Client: What is the target, and where does the binder sit on it?

Consultant: It is a DUF3572 domain-containing protein from Aureimonas ureilytica, possibly just one domain of it. An antibody Fv sits against a helical surface that mixes hydrophobic, polar and charged side chains.

Client: These are my starting sequences.

Target: MRDRKTRSGKDAETIGIEALSFLASDQDLMQRFLDVTGIEADEVRTLVSHQSFFVGVLDFISAHEPTLMTFCGFAALQPDEVSNARRKLDAGW

Antibody, heavy and light: VH: EVQLQQSGPELVKPGASVKISCKASGYTFTDYYIHWVKQSHGKSLEWVGYTDPGTGKIGYNQKFKSKATLTLDNSSRTAYMELRSLTSEDSAVYYCVREDIDDSGYFVFYWGQGTTLTVSS VL: DIKMTQSPSSMYASLGERVTITCKASQGIVFFLSWFQQKPGKSPKTLIYREDELADGVPSRFSGSGSGQDYSLTISSLEYEDMGIYYCLQGLLNPFTFGAGTKLELK

What touches what?

Consultant: Light-chain loops cover the target's Ile17, Glu18, Leu20, Ser21, Ser25, Val44, Val48 and Phe74. Target Arg45 meets both chains and forms salt bridges with light Asp52 and Glu53. Numbering runs sequentially along each chain, not by an antibody scheme. All structures and outcomes here are computed, not measured.

Client: What about a light-chain variant with tyrosine in place of Phe31, histidine in place of Arg50 and proline in place of Leu92?

Consultant: It is expected to hurt badly. Originally, Phe31 rests against target Val44 and Arg45, Arg50 lies against that same arginine, and Leu92 covers Ile17 and Ser21. The variant has no reliable pose, so blame cannot be apportioned.

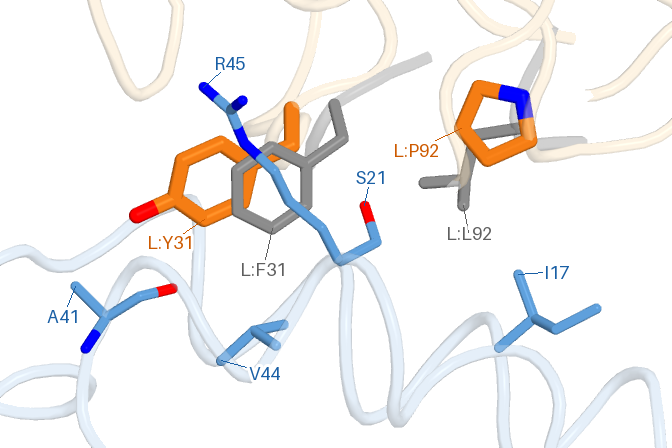
Light Tyr31 and Pro92 overlaid on the earlier pose near target Ile17, Ser21, Val44 and Arg45, with old side chains gray, new ones orange and target residues blue. Dashes in these pictures mark polar contacts in a single prediction; the description keeps to bonds found in a majority of the models.

Client: And serine in place of heavy Tyr106, lysine in place of light Phe31 and aspartate in place of light Gly91?

Consultant: Again this should hurt greatly, leaving the pose uncertain. Tyr106 gives up the side chain that lies against target Arg45, where it also hydrogen-bonds, and Lys31 may bring a repelling charge there. Gly91 has no stable contact to lose.

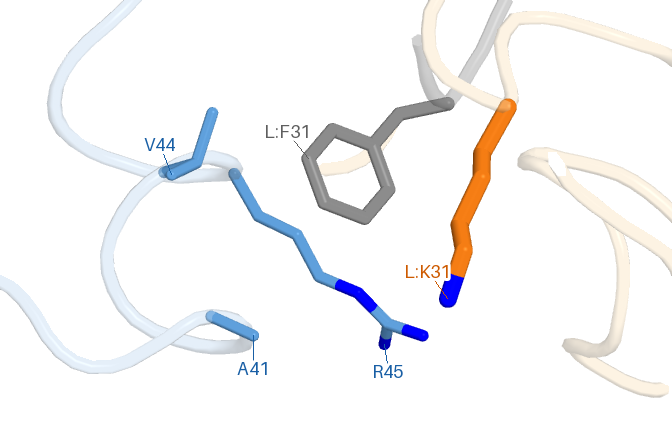
Light Lys31 overlaid on the earlier pose near target Val44 and Arg45.

Client: Take methionine in place of Gln27, glutamine in place of Arg50 and asparagine in place of Leu93, all light.

Consultant: These are expected to hurt, and no dependable pose emerges. Gln27 hydrogen-bonds to target Ser21 and touches Phe74; methionine is a poor hydrogen-bond partner. Asparagine may cover target Ile17 less well than leucine, while Arg50's packing on Arg45 is also at stake.

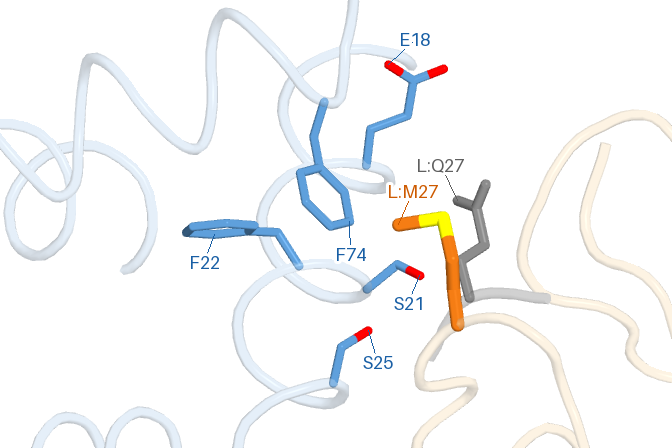
Light Met27 with target Ser21, Ser25 and Phe74.

Client: How about threonine in place of heavy Val108, proline in place of light Phe31 and isoleucine in place of light Leu93?

Consultant: The prediction is that they hurt, with placement unresolved. Val108 makes no lasting contact, so I suspect the lost aromatic ring at 31 or altered branching at 93, beside target Ile17 and Glu18.

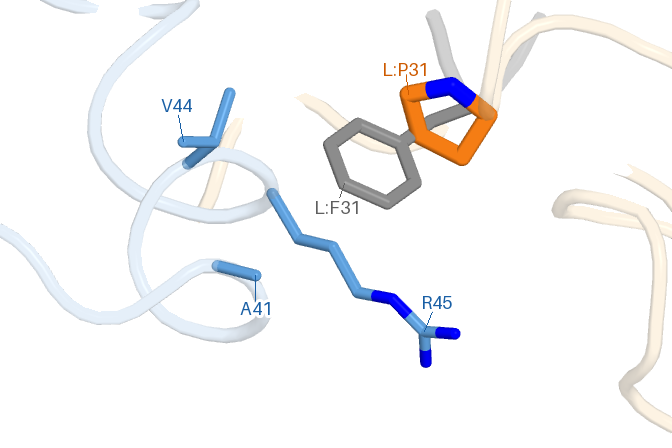
Light Pro31 overlaid on the earlier pose near target Val44 and Arg45.

Client: Suppose the light chain has serine in place of Gly28 and tyrosine in place of Phe31.

Consultant: Expect that to hurt severely. Gly28's backbone hydrogen-bonds to target Ser21 and Ser25, a close approach that a side chain might obstruct. Tyrosine's hydroxyl may also suit Val44 poorly, but no trustworthy pose shows either effect.

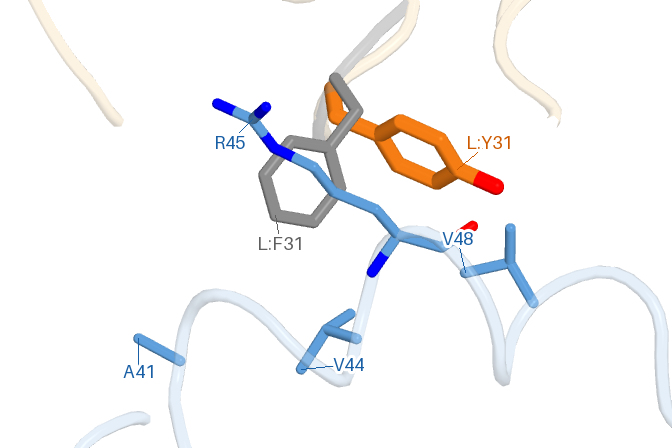
Light Tyr31 overlaid on the earlier pose near target Val44, Arg45 and Val48.

Client: And serine in place of both light Gly28 and light Phe31?

Consultant: That too is expected to hurt a great deal, without a settled pose. Ser31 offers target Val44 and Arg45 little surface, though the shared Ser28 could account for both this result and the previous one.

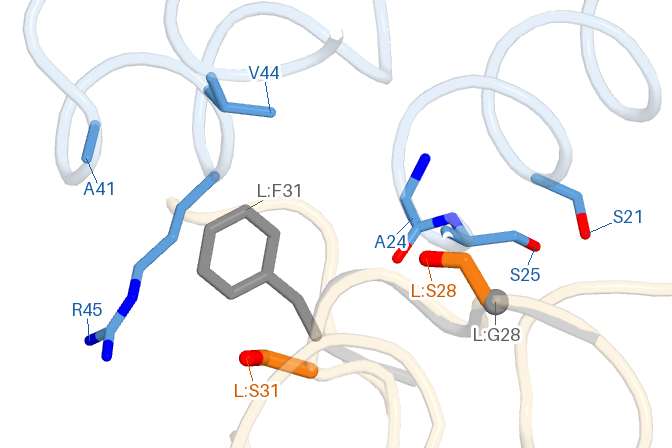
Light Ser28 and Ser31 overlaid on the earlier pose near target Ser21, Ser25, Val44 and Arg45.

Client: What of glycine in place of heavy Asp102, tyrosine in place of light Arg50 and aspartate in place of light Gly91?

Consultant: This is expected to help, and becomes the incumbent. Arg50 holds a positive charge beside target Arg45, whereas Tyr50 lies against it and hydrogen-bonds both through its own backbone and to the arginine's. The pose shifts: light Glu51 gains a salt bridge to Arg45, and light Phe31 leaves Val44. Relieved repulsion is a plausible cause, though the other substitutions, without steady contacts, may contribute.

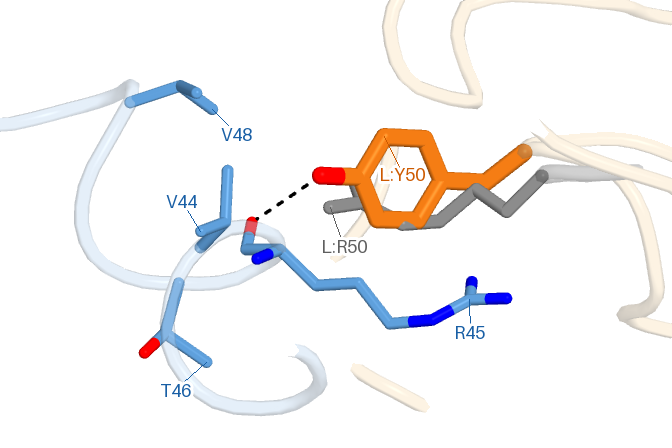
Light Tyr50 with target Val44, Arg45 and Val48.

Client: Building on that, glycine in place of heavy Phe107 and methionine in place of light Ala55?

Consultant: The pair should help, so it carries forward. The pose moves, but neither position touches the target consistently before or after, so contacts do not explain the gain.

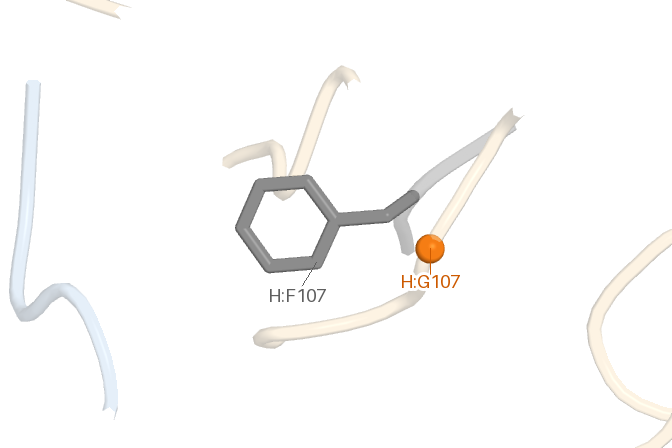
The site of heavy Gly107, with the old binder overlaid on the new pose and no target residue near enough to draw.

Client: In the heavy chain, what about proline in place of Ile101, glutamate in place of Asp103 and serine in place of Tyr106?

Consultant: Together they are expected to help, making a new incumbent. Tyr106 by now only grazes target Arg45, and Ser106 grazes Arg2. Position 101 trades a faint touch on target Arg4 for one on Met1, while 103 has no steady partner. In the shifted pose, heavy Tyr33 and Ser104 hydrogen-bond to the backbones of target Arg2 and Arg45 respectively, suggesting an indirect benefit.

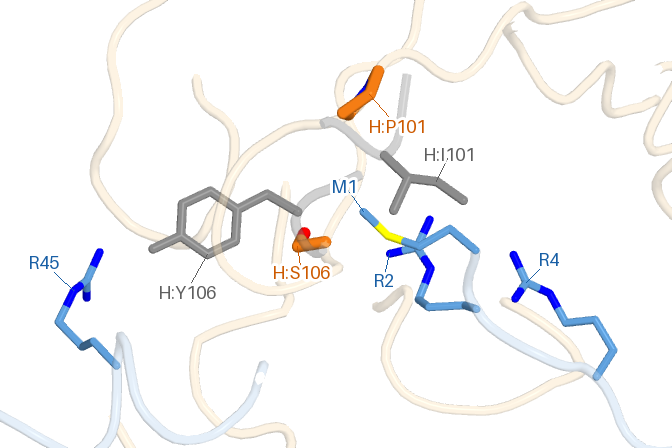
Heavy Ser106 and Pro101 with target Met1, Arg2, Arg4 and Arg45.

Client: Then arginine in place of heavy Gly105 and histidine in place of light Tyr50?

Consultant: Predictions say this helps, and it takes over as incumbent. Gly105's backbone bond to target Arg2 goes, and Arg105 merely brushes Glu13 and Ile17. Of Tyr50's contacts with Arg45, His50 keeps only the bond from its own backbone. As the pose adjusts, heavy Tyr33 releases Arg2, and heavy Tyr50 and Glu99 release Arg4, while light Phe31 gains Val48 and light Leu92 gains Ser21. Better light-chain seating may outweigh the losses.

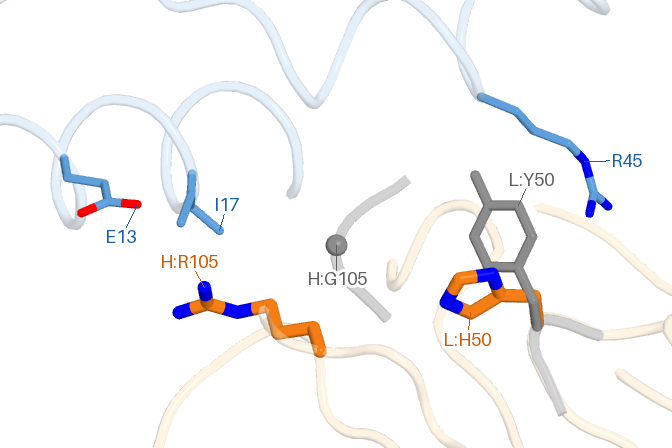
Heavy Arg105 and light His50 with target Glu13, Ile17 and Arg45, the old binder overlaid on the new pose.

Client: Consider histidine in place of Phe32, glutamate in place of His50 and isoleucine in place of Leu93, all light.

Consultant: They are expected to hurt heavily, and the pose becomes unreliable. Phe32 covers target Val48, which polar histidine may suit less, and Leu93's fit on Ile17 could change. Glu50 looks complementary to Arg45 but might crowd the acidic light Glu51 and Asp52.

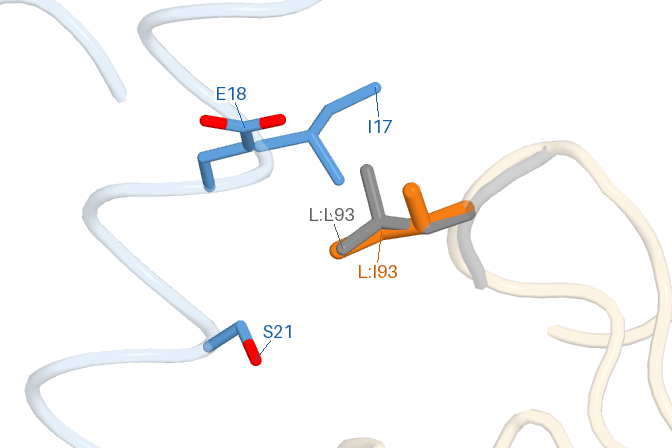
Light Ile93 overlaid on the earlier pose near target Ile17, Glu18 and Ser21.

Client: What about alanine in place of light Val30 and arginine in place of light Glu51?

Consultant: This should hurt substantially. Ala30 still touches target Leu20, but Arg51 replaces a salt bridge to Arg45 with like charges side by side, the likelier cause. The binder shifts, and although light His50 now rests on Arg45, light Phe31 loses both Arg45 and Val48.

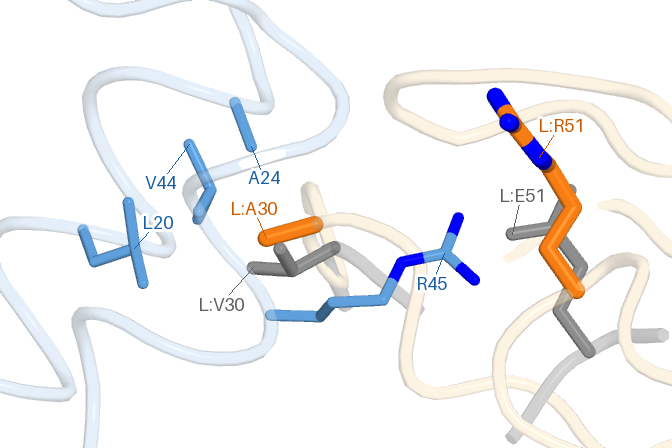
Light Ala30 and Arg51 with target Leu20, Val44 and Arg45.

Client: And light-chain proline in place of Gly28, tyrosine in place of Phe31 and phenylalanine in place of Leu92?

Consultant: That combination is expected to hurt sharply, with no credible pose. Proline may distort the backbone that meets target Ser21 and Ser25, tyrosine adds polarity near Val48, and phenylalanine could be too bulky against Ile17.

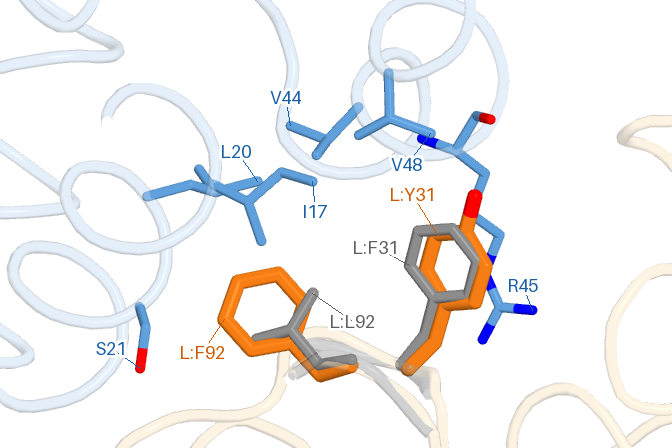
Light Tyr31 and Phe92 overlaid on the earlier pose near target Ile17, Ser21, Arg45 and Val48.

Client: How does tyrosine in place of light Glu51 fare with histidine in place of light Leu93?

Consultant: It is predicted to hurt badly. Tyrosine cannot keep the salt bridge to target Arg45, and histidine is more polar than the leucine covering Ile17 and Glu18. With placement uncertain, either could be responsible.

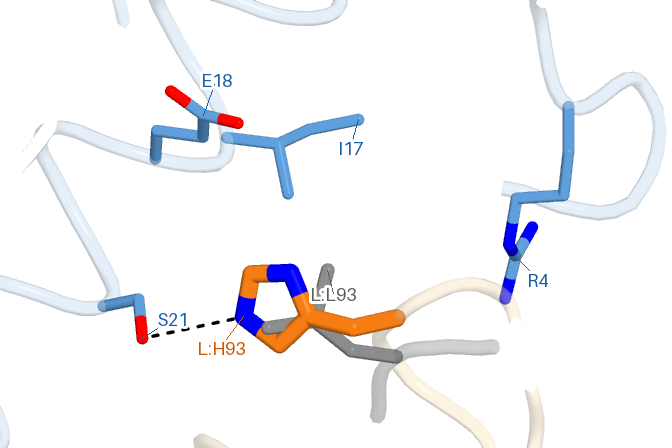
Light His93 with target Ile17, Glu18 and Ser21.

Client: What about serine in place of both light Phe31 and light Asp52, with aspartate in place of light Leu93?

Consultant: Expect it to hurt greatly. Neither serine holds a contact, so the packing on target Arg45 and Val48 disappears, along with Asp52's salt bridge. Asp93 keeps Ile17 and pairs with Arg7, but sits near the similarly charged Glu18. The displaced binder brings heavy Tyr33 to target Lys5, heavy Lys57 to Asp3 and light Val30 to Val44, apparently without compensating.

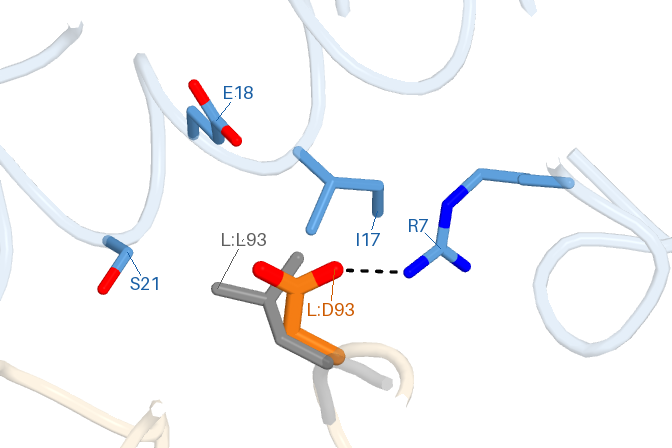
Light Asp93 with target Arg7, Ile17 and Glu18.

Client: Which design comes out best overall?

Consultant: The incumbent carrying heavy Pro101, Gly102, Glu103, Arg105, Ser106 and Gly107, and light His50, Met55 and Asp91. It is predicted to be far better than the start, with a confidently modelled interface.

Its sequence: VH: EVQLQQSGPELVKPGASVKISCKASGYTFTDYYIHWVKQSHGKSLEWVGYTDPGTGKIGYNQKFKSKATLTLDNSSRTAYMELRSLTSEDSAVYYCVREDPGESRSGVFYWGQGTTLTVSS VL: DIKMTQSPSSMYASLGERVTITCKASQGIVFFLSWFQQKPGKSPKTLIYHEDELMDGVPSRFSGSGSGQDYSLTISSLEYEDMGIYYCLQDLLNPFTFGAGTKLELK

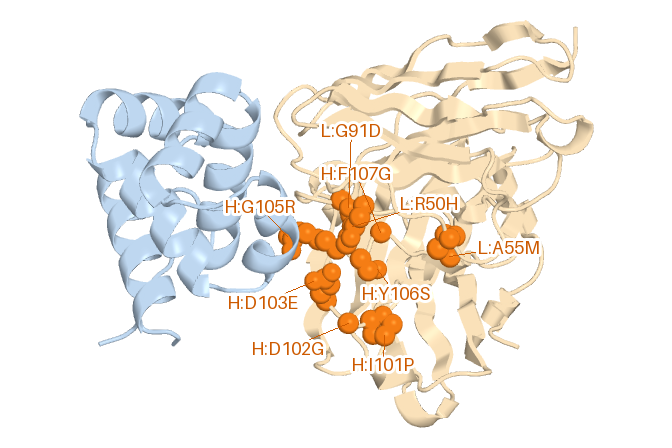
The whole final complex, target pale blue and binder pale orange, with side chains that differ from the start as orange spheres.

Client: So what does this target want?

Consultant: The predictions favor an interface carried by the light chain. Acidic side chains at 51 and 52 pair with target Arg45, while 50 bonds to it through its backbone, with histidine or tyrosine appearing in the improved variants. Phenylalanines at 31 and 32 cover target Val48, a small hydrophobic residue at 30 meets Leu20, and leucines at 92 and 93 cover Ile17. Gln27 and Gly28 supply hydrogen bonds to target Ser21, with Gly28 also reaching Ser25.

They disfavor positive charge beside Arg45, losing its acidic partners, replacing Gly28, and making the hydrophobic contacts polar. Every variant altering light Phe31 or Leu93 fares worse, although substitutions always come in groups, so each single preference remains an inference.